Point mutations in a minibinder against a Bradyrhizobium tetratricopeptide repeat protein

The target was a tetratricopeptide repeat protein from Bradyrhizobium, or possibly one domain of it: MIGKALCIAEGVIYGWSTSVVEDKRTALKLIDQVLAKRPATASAHIAKGNILNYGNPEEALPEYDAALEIDPNSPVAYASKGIVLVTAGRAREAFSPIQIALRLSPKDPAAGTWHYFLCHAHVHLAPIRGRHRGM

The starting design was a 63-residue minibinder: SLPEKFYDIITGRADYAKVVRESSLEELARLLAGLIYYEKNGIPVPPEVEEFRRLAKEKADAN

This is the structural model for those sequences.
């Protein structure tokens, strides 16, 4: 009783519901079983990254990198990495991965979403960086 | 068909036992990730989705 009430209170404090916590736990258990059998499954690493992103975006990045090590031409892995970087406040680092995703799959059904995040990454680049032309 | 499975789940129209039985472990994890996305963004899901969660957890626990 008390332990369950504390978990619910922590979820409310951090903006999580009990459904989010439970669904994340179940999803991680499922995807880790996939990776235990077939560790070099790029799609499973991407899925794991997406699940981890809902708690700590920084935990997602190593999974997207693992996916890219398996499949260096995955538009989804590049886009997922870039989107996480934008939402984590690291927009400067997101520009290249999102551009690579669009170059690899310009007609991707998600390309509109990728363009949206690319545009927002551009907006977060300070004008001061334009003066780095120390030519 | 993963988007079709997800649509059926969030509209309460799915045969959840069939979806869980026929889906791979990876597909189930991705469907749950979609539910997490909806919940984090305040998009309501029908209460029937709790049955899907329970069945997916049962399958996860079976290994």

The site was a mostly helical surface of the target, with a nonpolar patch (A27, L30, I31, A47, I51, Y54) bordered by polar residues such as D23, K29, Q33 and S43. The binder laid its third helix along this surface, while its fourth helix and tail reached the target's D23, K29, L30 and Q33. All structures and binding effects here were computed, and would need confirming by experiment. Each mutant was compared with the best design up to that point, which I call the working design.

Swapped into the starting design, E39->D boosted predicted binding. The binder's E39, on helix 3, had rested against the target's S19 and V20, with its negative charge close to that of target D23. Aspartate, one methylene shorter, kept the V20 contact and no longer sat close to D23. Relief of that repulsion was the likely benefit, and this mutant became the working design.

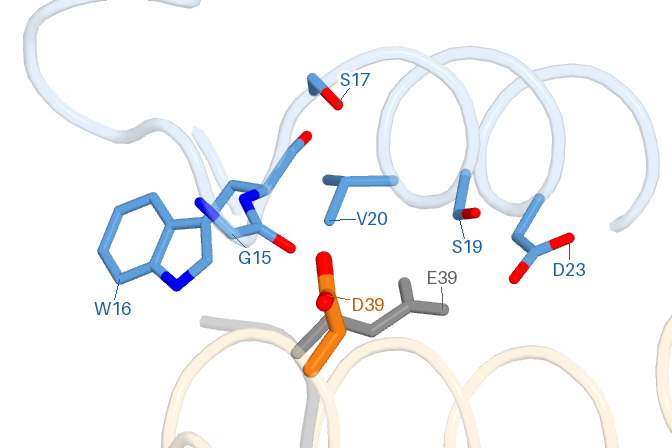
E39->D near target S17, S19, V20 and D23, with the old side chain gray, the new one orange and target residues blue. Throughout, dashed lines are the polar contacts of just the one model drawn; the discussion ignores those that don't recur across predictions.

Within the binder, R53->L sharply decreased predicted affinity. R53, on helix 4, had packed against the target's D23 and formed a salt bridge with it. Leucine has neither the charge nor the reach for that, and the mutant could not be placed on the target with confidence. The D39 design was kept.

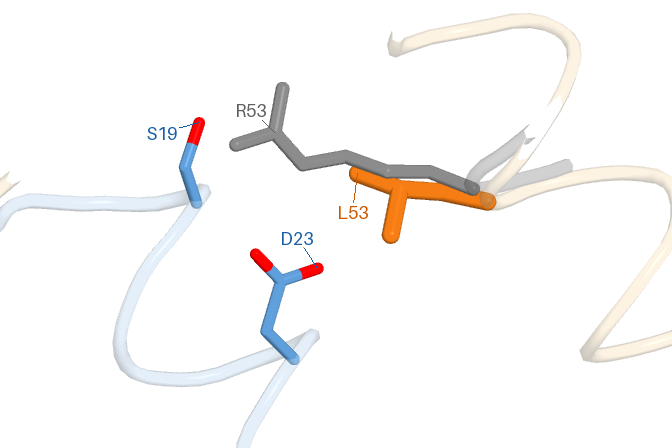
R53->L overlaid on the earlier design's pose, with target S19 and D23.

For L32->F, the computed consequence was a large loss of binding. The binder's L32 had fitted against target D23, T26 and A27, from the middle of helix 3. No reliable binding mode emerged with phenylalanine. Both side chains are hydrophobic, so I would suspect the size and flat shape of the ring.

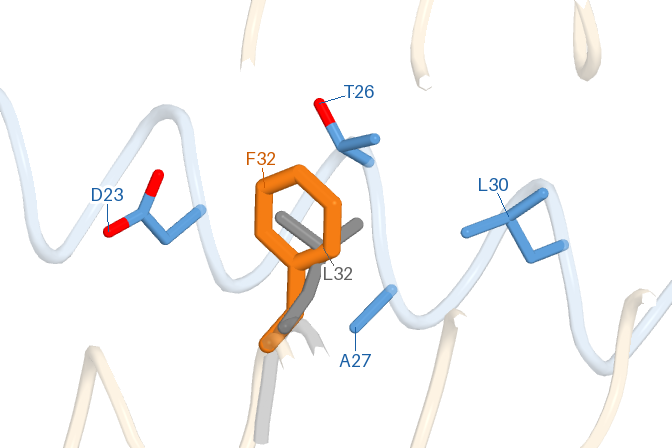
L32->F beside target D23, T26, A27 and L30.

L25->Q probably left the binder holding the target far less tightly, going by the prediction. L25, near the start of helix 3, had packed on the target's L30 and Q33. Glutamine still touched L30 and made a hydrogen bond to Q33, while the binder's neighboring E26 lost its contact with target A44. The new hydrogen bond apparently did not repay the loss of leucine's nonpolar fit.

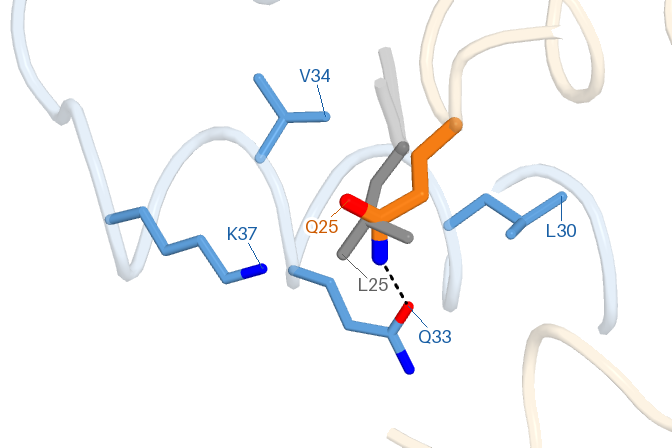
L25->Q among target L30, Q33, V34 and K37.

With R30->I, the binder was predicted to bind about as strongly as the working design. Its R30, on helix 3, had leaned on target A47, and isoleucine did the same. This suggested that the arginine's carbon chain mattered more than its charge. With no clear gain, the mutation was not carried forward.

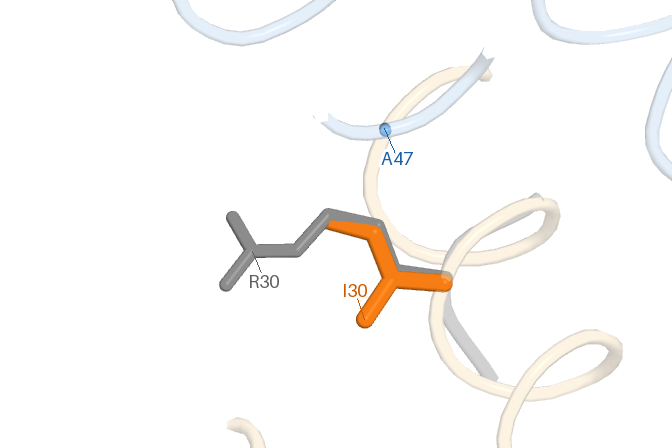
R30->I next to target A47.

Compared with the working design, the R53->A mutant showed a large loss of predicted affinity. Alanine removed the side chain that had paired with target D23, and the complex became uncertain, as it had with leucine. Since a small and a bulky nonpolar replacement fared alike, the missing salt bridge was the simplest explanation.

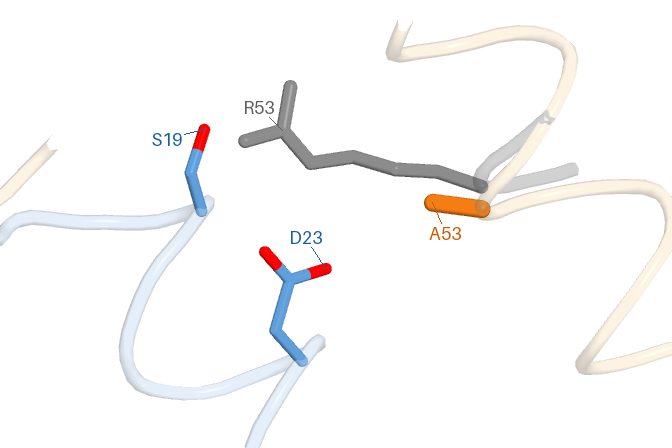
R53->A superimposed on the earlier pose, near target S19 and D23.

Introduced into the working design, L35->Y severely impaired modelled binding. The binder's L35, on helix 3, had only grazed target D23, yet the tyrosine mutant had no dependable pose. So slight a contact did not explain the result. The ring may have crowded the interface or disturbed the binder's own packing.

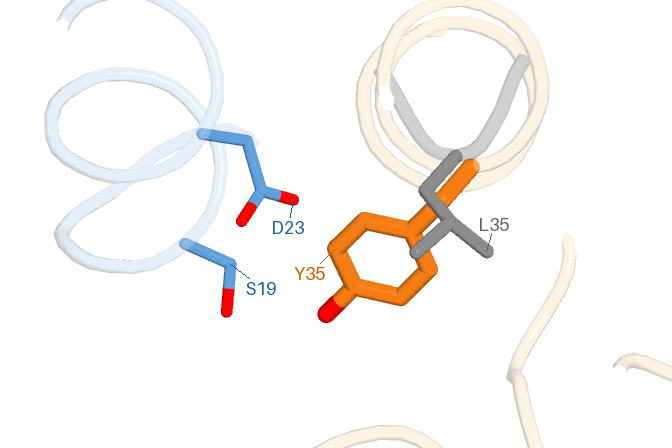
L35->Y placed on the earlier design's pose, alongside target S19 and D23.

The L25->V mutation greatly lowered the binder's expected affinity. Valine kept the position nonpolar, but there was no longer a convincing arrangement on the target. Being shorter and branched close to the backbone, it may have been unable to reach target L30 and Q33 as leucine had. It is also less comfortable in a helix.

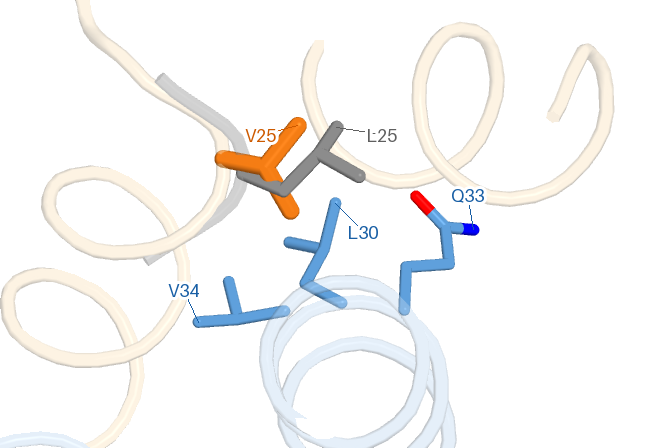
L25->V facing target L30, Q33 and V34.

The predicted effect of A29->I on complex formation was a steep loss. The binder's A29, on helix 3, had tucked its methyl group against target A27 and I31. With isoleucine, the binder's position on the target was unresolved. An alanine in direct contact often marks a place where two helices pass very close, and a branched side chain may have pushed them apart.

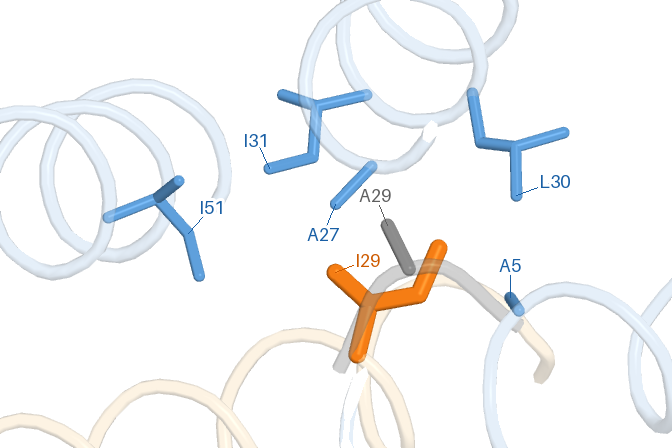
A29->I with target A5, A27, L30, I31 and I51.

A33->G likely left the binder attached about as tightly as before, according to the model. The binder's A33, on helix 3, had only brushed target I51 and Y54, and glycine remained just as marginal. The binder's E26 also lost its contact with target I31, at no evident cost. The methyl group seemed to add little, and the working design stayed as it was.

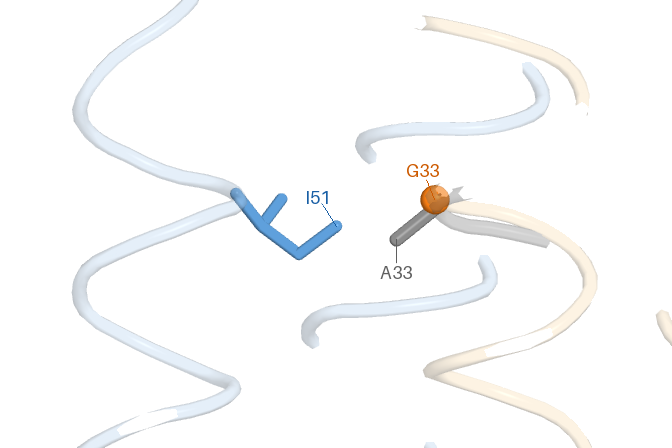
A33->G opposite target I51.

The L32->M mutant was computed to bind much more weakly than the working design. Methionine is close to leucine in volume, but longer, unbranched and more flexible, and it gave no trustworthy complex. Together with the phenylalanine result, this suggested that the space by target D23, T26 and A27 suited leucine's particular shape.

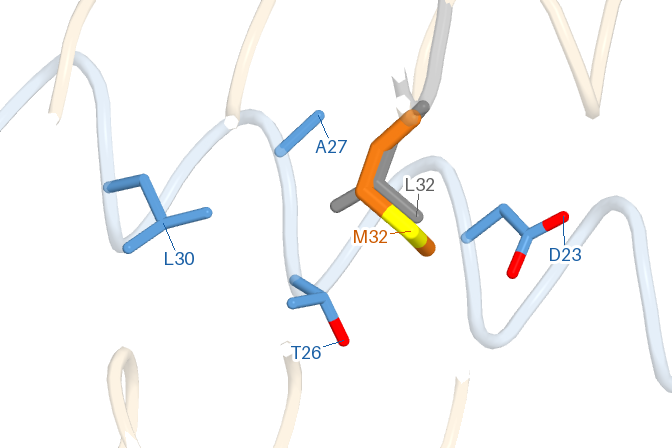
L32->M laid over the earlier pose, with target D23, T26, A27 and L30.

Relative to the working design, the binder carrying A29->W lost a great deal of predicted affinity. The largest side chain replaced the methyl that had sat against target A27 and I31, and the binding mode was again uncertain. As with isoleucine, lack of room was the natural reading.

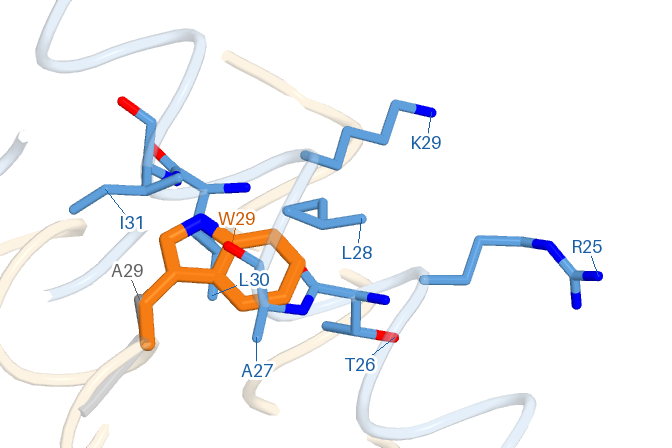
A29->W set into the earlier design's pose, beside target residues R25 through I31.

Put into the working design, L25->Y weakened predicted binding, though less drastically than glutamine or valine had. Tyrosine packed on target L30 and Q33, just as leucine had, so the contacts alone did not account for the drop. Perhaps the ring supplied enough nonpolar surface to hold the position but fitted it less well. Leucine stayed.

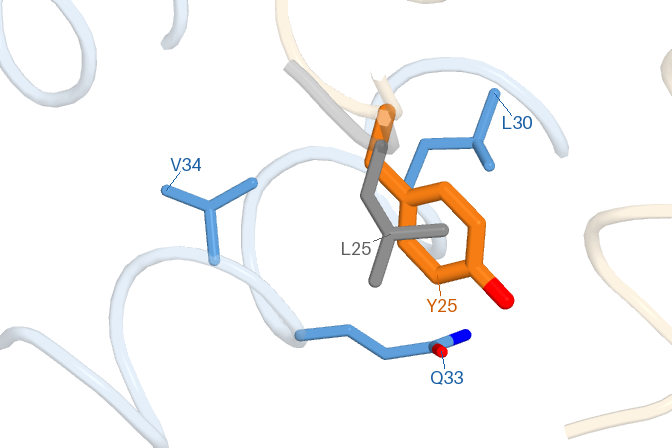
L25->Y against target L30, Q33 and V34.

In the binder's third helix, Y37->T cut the computed affinity heavily. In the working design Y37 had made only light contact with target Y54, and threonine had no consistent contact with the target at all. The penalty was more than that contact would suggest. The ring may have helped support the binder's structure, or threonine's low helix propensity may have hurt.

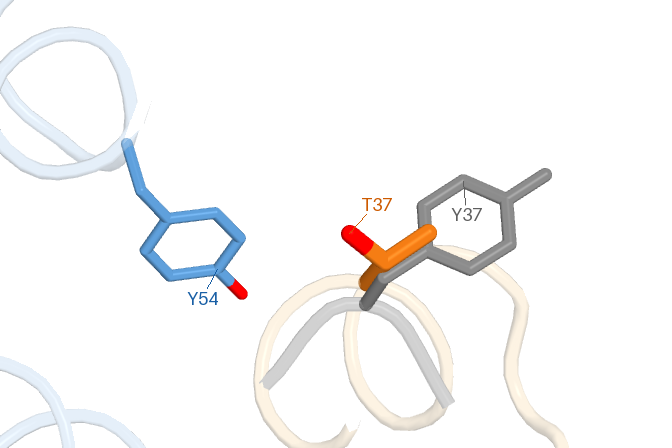
Y37->T near target Y54.

For I36->N, the modelled result was a major loss of binding. The binder's I36, on helix 3, had nestled among target D23, K24 and Y54, and the asparagine mutant could not be docked with any certainty. Charged residues like aspartate and lysine still have carbon surfaces to pack against. Isoleucine probably covered these and the tyrosine ring in a way a small polar amide could not.

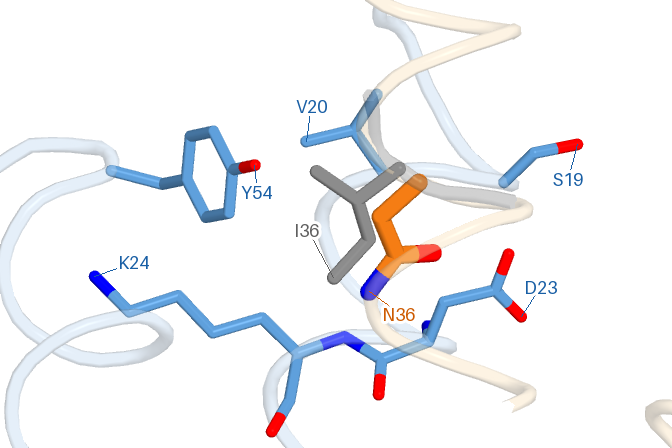
I36->N mapped onto the earlier pose, among target S19, V20, D23, K24 and Y54.

K40->A was predicted to leave the binder gripping the target more tightly. In the working design, K40, late in helix 3, had packed on target Y54, and alanine kept that contact. With no new contact gained, the reason was not obvious. Alanine favors helices, and it may have spared the cost of confining a long, charged side chain. The mutation joined E39->D in the working design.

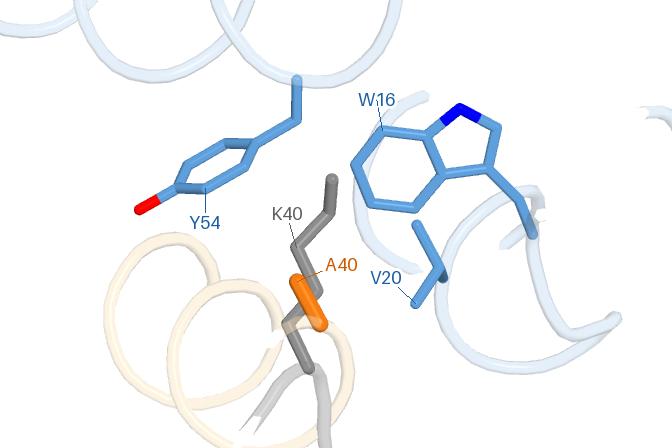
K40->A with target W16, V20 and Y54.

With A33->L added, the binder was expected to bind more strongly than the working design. Where the binder's alanine had hardly reached target I51 and Y54, leucine packed against both and against target N50 too. It seemed to fill space that alanine had left empty, which also fitted glycine having made little difference. This mutation was kept.

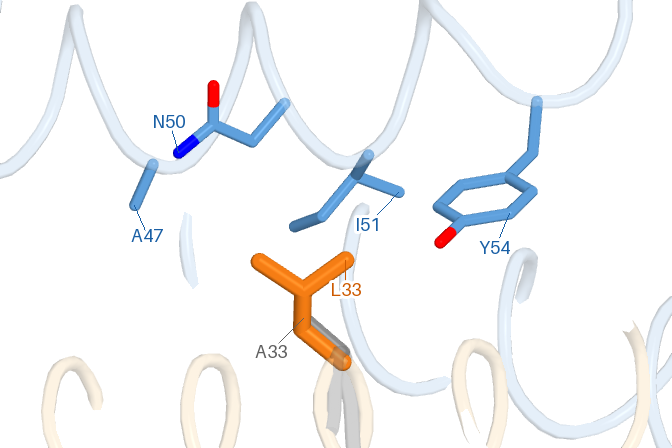
A33->L amid target A47, N50, I51 and Y54.

The best design overall was E39->D + K40->A + A33->L. Its predicted binding was far better than the starting design's, and its interface was modelled with confidence. In that complex the binder's D39 also made a hydrogen bond to target S17.

The final sequence was: SLPEKFYDIITGRADYAKVVRESSLEELARLLLGLIYYDANGIPVPPEVEEFRRLAKEKADAN

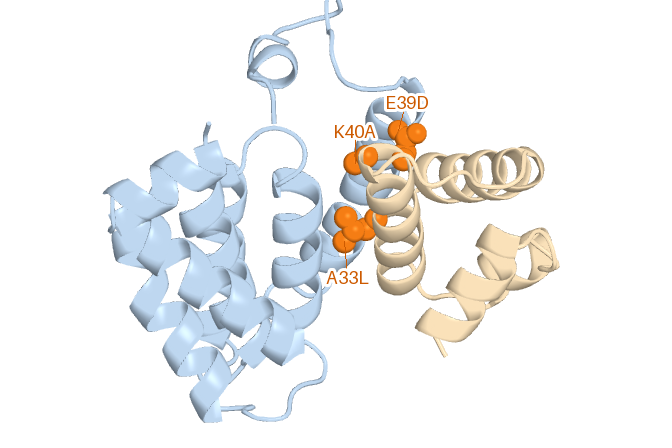
The whole final complex, with the target pale blue, the binder pale orange and the side chains that differ from the start as orange spheres.

Taken together, the predictions favored a closely fitted, mostly nonpolar face on the binder's third helix. That meant leucine at 25 against target L30, alanine at 29 against target A27 and I31, leucine at 32 against target D23, T26 and A27, and isoleucine at 36 among target D23, K24 and Y54. There was room for a larger side chain at binder position 33, where leucine reached target N50, I51 and Y54. Binder position 30 accepted either arginine or isoleucine.

Around the edge, the predictions favored arginine at binder position 53 to pair with target D23, the shorter acid at 39 to stay clear of that same charge, and alanine over lysine at 40. The binder's E26 hydrogen bonded to target S43, its D61 paired with target K29, and its A60 backbone and N63 bonded to target Q33. Those positions were never mutated, so their importance remained untested.

The changes to avoid, on these predictions, were added bulk at binder position 29, polar replacements at 25 or 36, and loss of the positive charge at 53. Even other hydrophobic side chains did worse than leucine at 25 and 32. The binder's L35 and Y37 were also best left alone, despite how little they touched the target.